# Side-Chain Changes in a Three-Helix Minibinder Against UPF0122 Protein DBX62_10290

## The target and its site

The target was UPF0122 protein DBX62_10290 from Clostridia, a mostly helical protein; the sequence used may be one domain of it. All structures and outcomes described here were computed, not measured, so every statement about binding is a prediction from models.

Target sequence: MDKRLRLGLLLDWYGALLTDRQRATLEQSLNEDCSLAEIAEREGVSRQAVRDAILRGEDQLEQYEAKLGFLARDMALIASINEMRKNSADEDMQKGLDALIERIEGNNGI

The site was built mainly from helices. Its greasy surface came from residues such as L17, L68, F70, L77, M84 and L100, and charged residues, including D20, R73, D74 and R103, were set among them. A binder therefore had to cover nonpolar surface while answering those charges.

The binder was an 84-residue minibinder that met this site with three helices.

Starting binder sequence: SSIKDKAIKLKESLLSEGIEKNISEVIDKKAEKVLKEAKEKAKSGEDVSDLLKQYENYKKVKERGKERHEFIKKFLENLKKAKQ

Co-folded model of the target and the binder:
Amino acid sequence: MDKRLRLGLLLDWYGALLTDRQRATLEQSLNEDCSLAEIAEREGVSRQAVRDAILRGEDQLEQYEAKLGFLARDMALIASINEMRKNSADEDMQKGLDALIERIEGNNGI
Amino acid sequence: SSIKDKAIKLKESLLSEGIEKNISEVIDKKAEKVLKEAKEKAKSGEDVSDLLKQYENYKKVKERGKERHEFIKKFLENLKKAKQ
């Protein structure tokens, strides 16, 4: 999985558990492709301080995921559903499986 | 094997008691620390609005984790019944 994609999914699950500053720094880095220099200017800190905050925030998200596993569960579920859908000829079953995937990916944190 | 058999195996692997136990132990433990700090600061007359926001954020993540668990459980049970 792409590192930026993984970070975005972890932020969707666990971003509320970060401090407002940590979350804002990660979101600027991820969503706006802001350089370290641009973030540092906005926050009034050094570029090294921004780099350190990003690394700490990423580590905290991974620690939550290691303990809770919400993202890993979603990924394993989606993979299993895609396998079942690929092997099924039942259109009503396929629609049910598609709806489940859509809720996991679109409405509840992916 | 059938969709019913796959749904049973998926339920066993994805809805284990270990996951729900981790939700409560990890999130509830942090929420309790924040609430305790808020109570202490409220006694001294300090502003606790940020701590209460943090407490609500822990509850929000916990509720979302539990809602996803119940959603998966109900969907897999319905798949099992539909194939009977």
């Amino acid at each position: 999985m792409d590192k930026r994609l993984r970070l975005g999914l972890l932020l969707d699950w666990y971003g509320a558990l970060l401090t407002d500053r940590q979350r804002a720094t990660l979101e600027q880095s991820l969503n706006e492709d802001c350089s370290l220099a641009e973030i540092a200017e906005r926050e009034g800190v050094s570029r090294q301080a921004v780099r350190d905050a990003i690394l700490r925030g990423e580590d905290q998200l991974e620690q939550y995921e290691a303990k809770l596993g919400f993202l890993a569960r979603d990924m394993a579920l989606i993979a299993s559903i895609n396998e079942m859908r690929k092997n099924s000829a039942d259109e009503d079953m396929q629609k049910g499986l598609d709806a489940l995937i859509e809720r996991i990916e679109g409405n509840n944190g992916i | 094997s059938s969709i019913k058999d796959k749904a049973i195996k998926l339920k066993e692997s994805l809805l284990s008691e270990g996951i729900e136990k981790n939700i409560s132990e990890v999130i509830d433990k942090k929420a309790e620390k924040v609430l305790k700090e808020a109570k202490e600061k409220a006694k001294s007359g300090e502003d606790v609005s940020d701590l209460l926001k943090q407490y609500e954020n822990y509850k929000k993540v916990k509720e979302r984790g539990k809602e996803r668990h119940e959603f998966i459980k109900k969907f897999l049970e319905n798949l099992k019944k539909a194939k009977q």

In the starting model, helix 1 of the binder laid I3, K6, L10 and L14 along the target's M84, S80, R73 and L77. Helix 2 placed I23, V26 and I27 near F70, K67 and L68. Helix 3 supplied the longest stretch of contacts, from K53 to F75, including a salt bridge between the binder's R68 and the target's D74.

## Helix 3 beside R73, and helix 2 over L68

The first step tested H to Q at position 69. H69 lay on helix 3 of the binder and made only marginal contact with the target's R73. Relative to the parent sequence, the mutation was predicted to make an equivalent binder of the target, and the parent was kept. Q69 had the same slight contact with R73. One polar side chain had replaced another at a spot where little was touched, which probably explains the small effect.

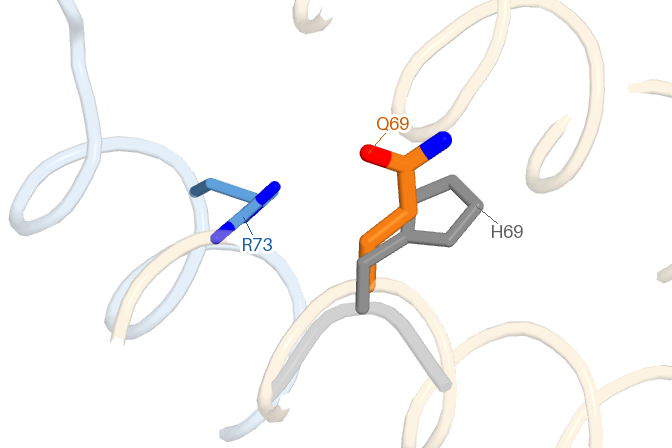
Close-up of H69Q, with the old side chain in gray, the new one in orange and the target's R73 in blue. Here and below, any dashes link polar atoms that lie close in one sampled model; the discussion ignores those that don't recur across predictions.

The next step was I to L at position 27, on helix 2. I27 rested against the target's L68. Against the target, the L27 variant was predicted to perform better than the parent sequence, and it became the new parent. L27 still lay against L68, and elsewhere the binder's Y58 gained a hydrogen bond to the target's Y64. Isoleucine and leucine are equally greasy and equal in size, so the contacts alone do not fully explain the gain.

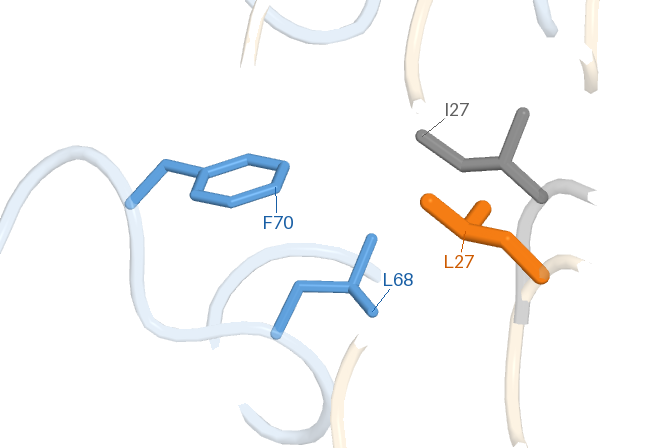
Close-up of I27L, showing the target's L68 and F70.

Position 27 was then changed again, from L to V. L27 was in contact with L68 of the target. In the computed ranking, this mutation appeared to compromise binding, and L27 was retained. V27 had no lasting contact with the target. N22 and V26 of the binder gained contacts with K67 and Y64, but three others disappeared: I3 with M93, Y58 with Y64, and the N57 hydrogen bond to the backbone of A16. Valine is smaller than leucine, and it may have been too short to cover L68.

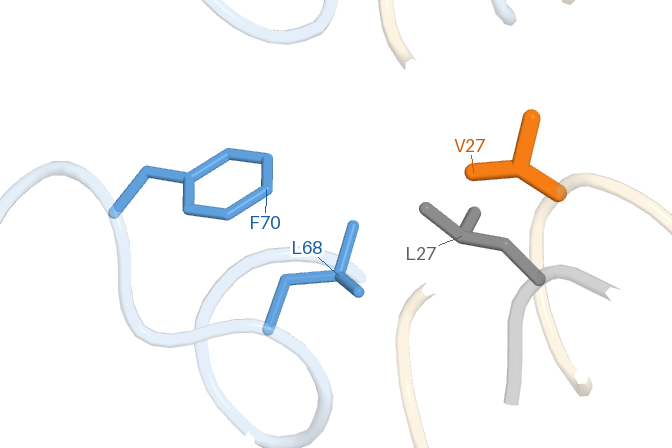
Close-up of L27V, showing the target's L68 and F70.

## Helix 3 along A16 and L17

The following step was Y to F at position 58, on helix 3. Y58 packed against the target's L17 and hydrogen-bonded to Y64. With F58, the binder was predicted to bind the target just as tightly, and the parent sequence stood. F58 kept the contact with L17 and also lay against Y64. The mutation removed only a hydroxyl group, so the aromatic ring seems to have mattered more here than the hydrogen bond.

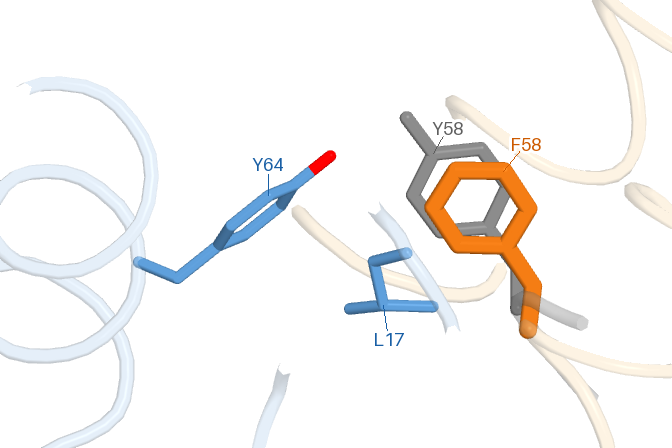
Close-up of Y58F, showing the target's L17 and Y64.

One position earlier on the same helix, N was changed to Y at position 57. N57 sat against the target's A16, and its side chain hydrogen-bonded to the A16 backbone. Relative to the parent sequence, the mutation was predicted to make a far poorer binder, and it was not kept. The model gave no reliable placement for this variant, so there were no new contacts to interpret. Tyrosine is much larger than asparagine, and crowding beside A16 is a plausible cause.

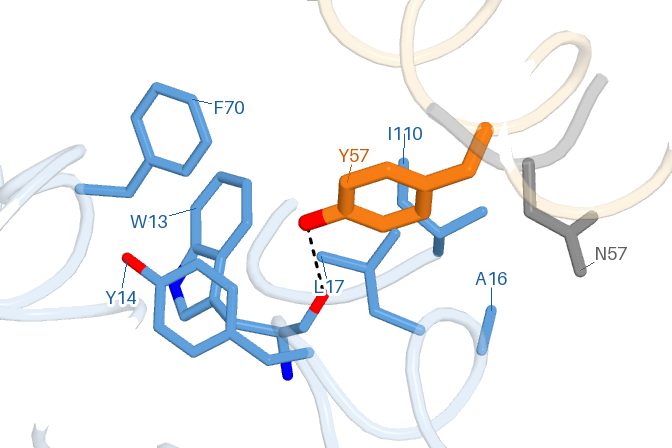
Close-up of N57Y, showing the target's W13, Y14, A16, L17, F70 and I110.

## Helix 1 at S80, and the end of helix 3

The next step was L to N at position 10, on helix 1. L10 packed against the target's S80. Against the target, the N10 variant was predicted to perform far worse than the parent sequence, which was retained. N10 held no lasting contact. The binder's K11 moved onto S80, L27 reached F70, and the backbone of G65 hydrogen-bonded to R73, while I3 lost M93 and K6 lost M84. Putting a polar side chain in place of a greasy one probably weakened the hold of helix 1.

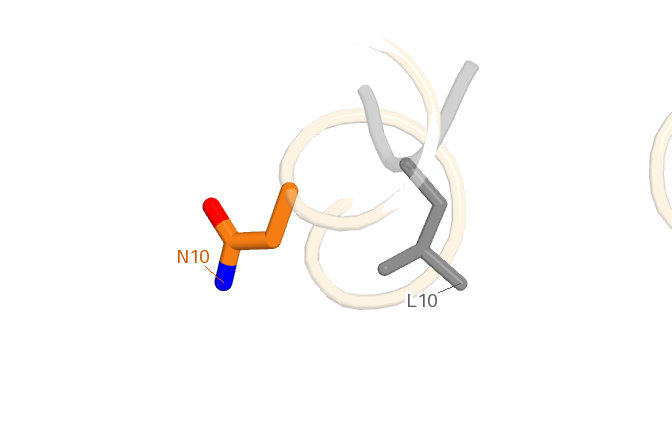
Close-up of L10N, with the old binder laid onto the new pose and no target residue close enough to be drawn.

Near the end of helix 3, F was changed to W at position 75. F75 filled a greasy patch formed by the target's I81, L97 and L100. In the computed ranking, this mutation appeared to be neutral, and F75 stayed. W75 touched the same three residues, and both R68 and the backbone of G65 gained contacts with R73. Both side chains are large and aromatic, which fits the unchanged result.

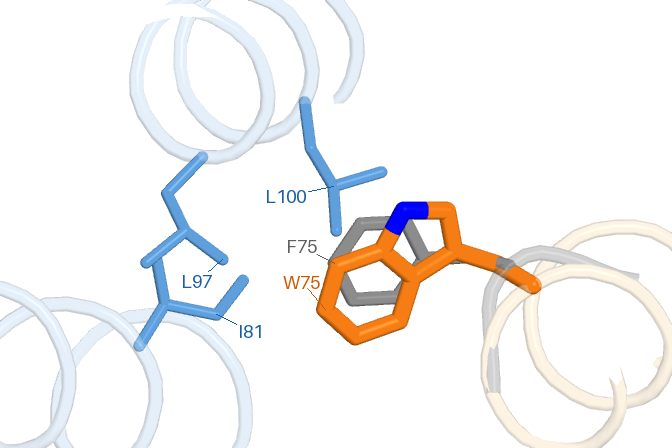
Close-up of F75W, showing the target's I81, L97 and L100.

## Around R73 and D74

Position 69 was revisited with H to W. H69 still had only marginal contact with R73 of the target. With W69, the binder was predicted to bind the target less tightly, and H69 was retained. W69 did pack against R73, L10 gained L77 and V26 gained Y64, but I3 lost M93 and L14 lost L77. The added local contact brought no predicted benefit; the bulk of tryptophan may have disturbed the fit of helix 1.

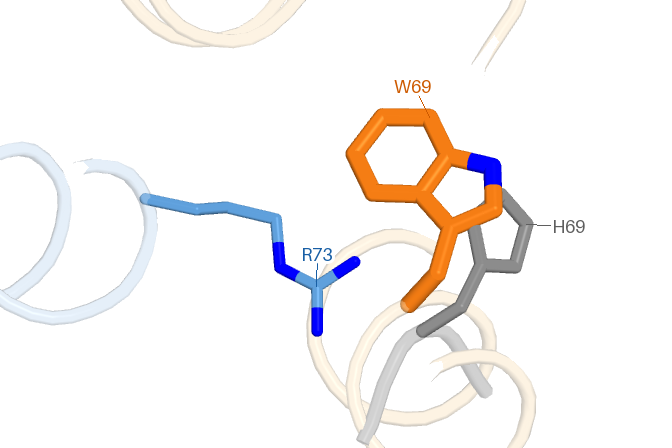
Close-up of H69W, showing the target's R73.

The neighboring position 68 was changed from R to M. R68 lay against the target's W13 and N107 and formed a salt bridge with D74. Relative to the parent sequence, the mutation was predicted to make a poorer binder of the target, and R68 was kept. M68 touched R73 and N107, and the backbone of G65 hydrogen-bonded to R73. Methionine carries no charge, so the salt bridge with D74 was lost, which is the likeliest reason for the decline.

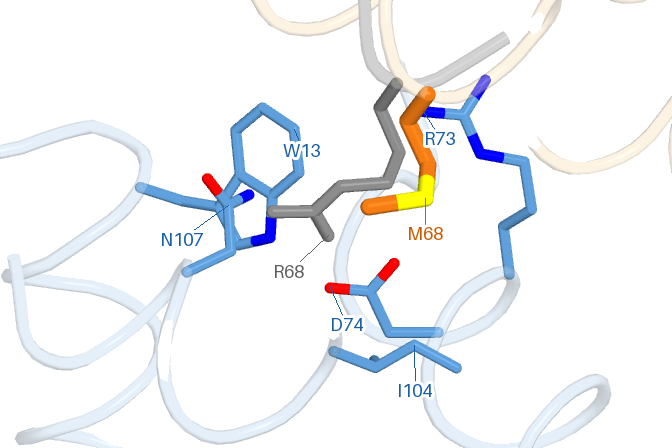
Close-up of R68M, showing the target's W13, R73, D74, I104 and N107.

On helix 1, L was changed to F at position 14. L14 packed against the target's R73 and L77. Against the target, the F14 variant was predicted to perform worse than the parent sequence, which remained in place. F14 kept R73 but exchanged L77 for A76. Its neighbors shifted as well: K6 moved from M84 to E83, L10 moved from S80 to A76, I3 lost M93, and the G65 backbone bonded to R73. The larger phenylalanine ring may have pushed helix 1 out of its preferred position.

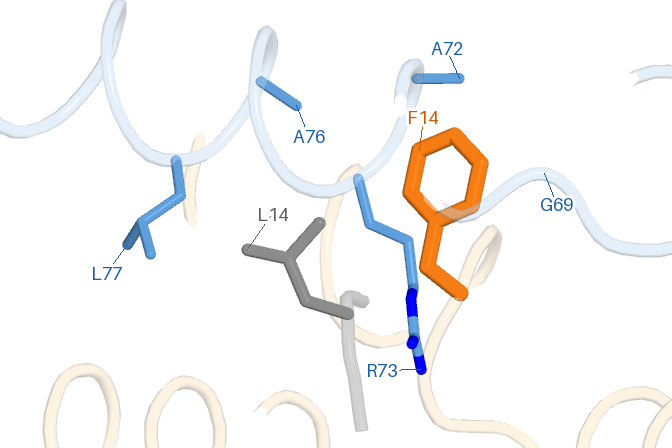
Close-up of L14F, showing the target's G69, A72, R73, A76 and L77.

Position 69 was then changed from H to L. H69, as before, made slight contact with R73. In the computed ranking, this mutation appeared to be neutral, and H69 was kept. L69 packed against R73, and I19 gained L68 and R73. L10 moved from S80 to A76, while I3 lost M93 and K6 lost M84. Gains and losses seem to have balanced.

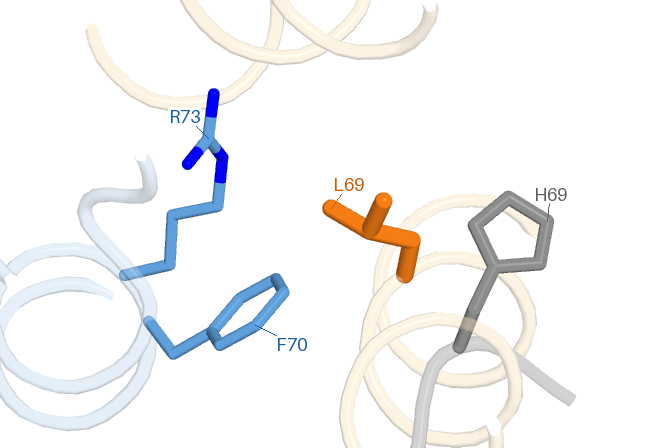
Close-up of H69L, showing the target's F70 and R73.

## From R103 back to helix 1

The next step was F to E at position 71, on helix 3. F71 packed against the target's L100, R103 and I104. With E71, the binder was predicted to bind the target just as tightly, and the parent sequence was unchanged. E71 formed a salt bridge with R103. The attraction between opposite charges may have made up for the lost greasy contact.

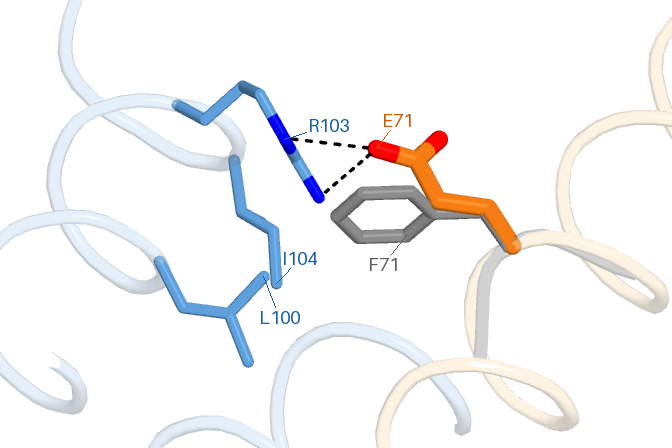
Close-up of F71E, showing the target's L100, R103 and I104.

Position 14 was tested again, this time with L to N. L14 touched R73 and L77 of the target. Relative to the parent sequence, the mutation was predicted to make a far poorer binder, and L14 stayed. N14 kept only a slight contact with R73 and none with L77. Asparagine is polar and smaller than leucine, so it was poorly suited to cover L77.

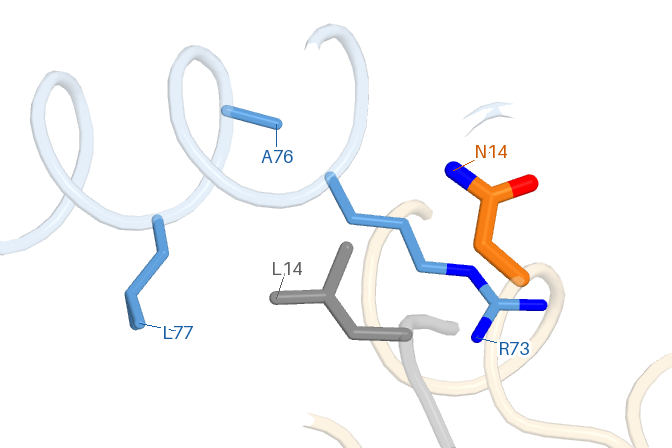
Close-up of L14N, showing the target's R73, A76 and L77.

Also on helix 1, K was changed to A at position 11. K11 had no lasting contact with the target. Against the target, the A11 variant was predicted to perform better than the parent sequence, and it became the new parent. A11 made no contact either. Around it, I3 exchanged M93 for E83 and N87, L10 moved from S80 to A76, and K6 lost M84. These contacts do not clearly explain the gain.

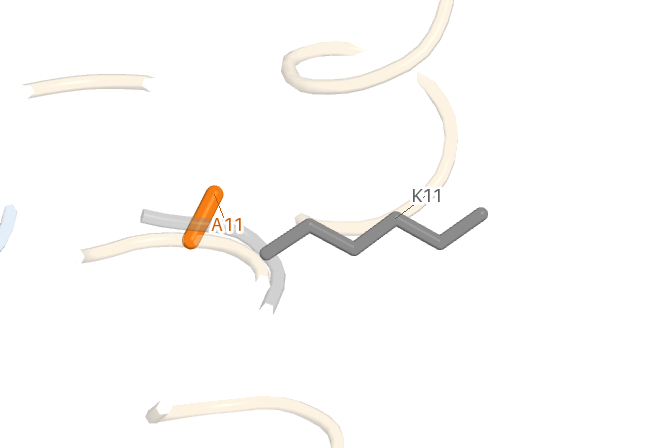
Close-up of K11A, with no target residue close enough to be drawn.

## Helix 2 near F70, and the D74 salt bridge

The next step was I to M at position 19, at the start of helix 2. I19 packed against the target's R73. In the computed ranking, this mutation appeared to be neutral, and I19 was kept. M19 held R73 and added F70. Both side chains are nonpolar, which fits the similar result.

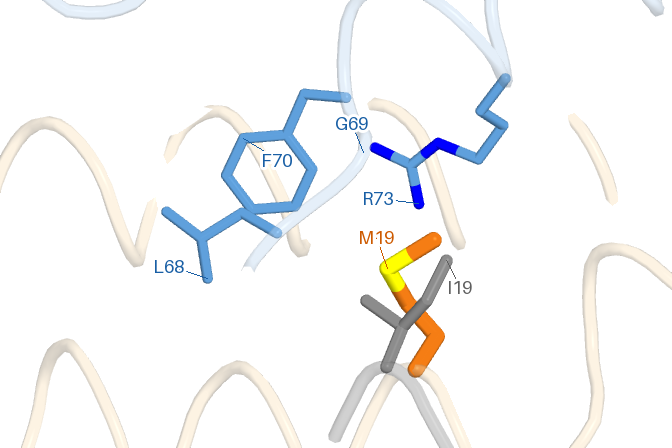
Close-up of I19M, showing the target's L68, G69, F70 and R73.

Position 68 was then changed from R to L. R68 lay against R73 and I104 of the target, formed a salt bridge with D74, and hydrogen-bonded through its side chain to the I104 backbone. With L68, the binder was predicted to bind the target far less tightly, and R68 was retained. L68 touched D74 and I104. V61 gained Y14, and the R64 side chain bonded to the N107 backbone. As with methionine, an uncharged side chain could not keep the salt bridge, which probably cost more than the new contacts returned.

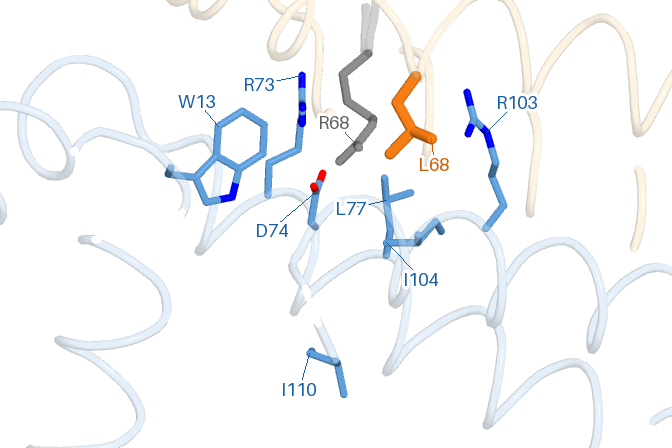
Close-up of R68L, showing the target's W13, R73, D74, L77, R103, I104 and I110.

## The final complex

The best design overall was the parent sequence carrying I27L and K11A. It was predicted to be a far better binder than the starting design, and its modeled interface was confident.

Final binder sequence: SSIKDKAIKLAESLLSEGIEKNISEVLDKKAEKVLKEAKEKAKSGEDVSDLLKQYENYKKVKERGKERHEFIKKFLENLKKAKQ

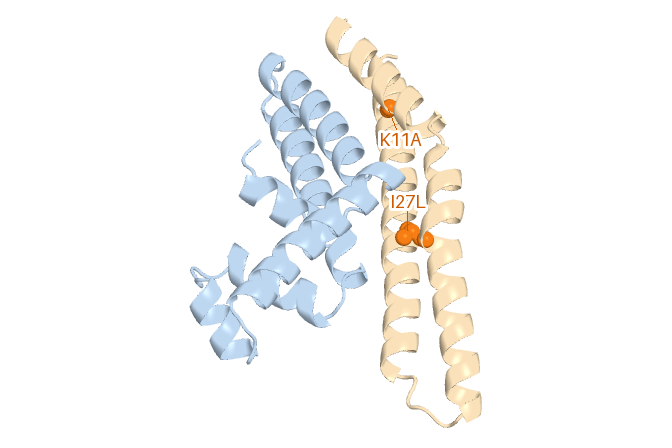
The whole final complex, with the target in pale blue, the binder in pale orange, and the side chains that differ from the start, L27 and A11, as orange spheres.

## What this target wants from a binder

The predictions favor a greasy face on helices 1 and 2. Leucine was preferred at position 10 over asparagine, at position 14 over both phenylalanine and asparagine, and at position 27 over both isoleucine and valine. Position 19 accepted isoleucine or methionine. Alanine was favored over lysine at position 11, although the contacts leave the reason open.

On helix 3, the predictions favor arginine at position 68, where it can pair with the target's D74; both uncharged replacements ranked lower. They also favor a compact asparagine beside A16 at position 57, and an aromatic ring at positions 58 and 75. Position 71 tolerated either phenylalanine or a glutamate that pairs with R103. Position 69 accepted histidine, glutamine or leucine, but tryptophan ranked lower.

The changes to avoid, as far as these models can tell, are polar side chains where helix 1 covers the target, excess bulk at positions 14, 57 and 69, and loss of the positive charge facing D74. N22, I23, V26, V61, R64 and I72 also touched the target in the final model, but they were never varied, so their importance remains untested.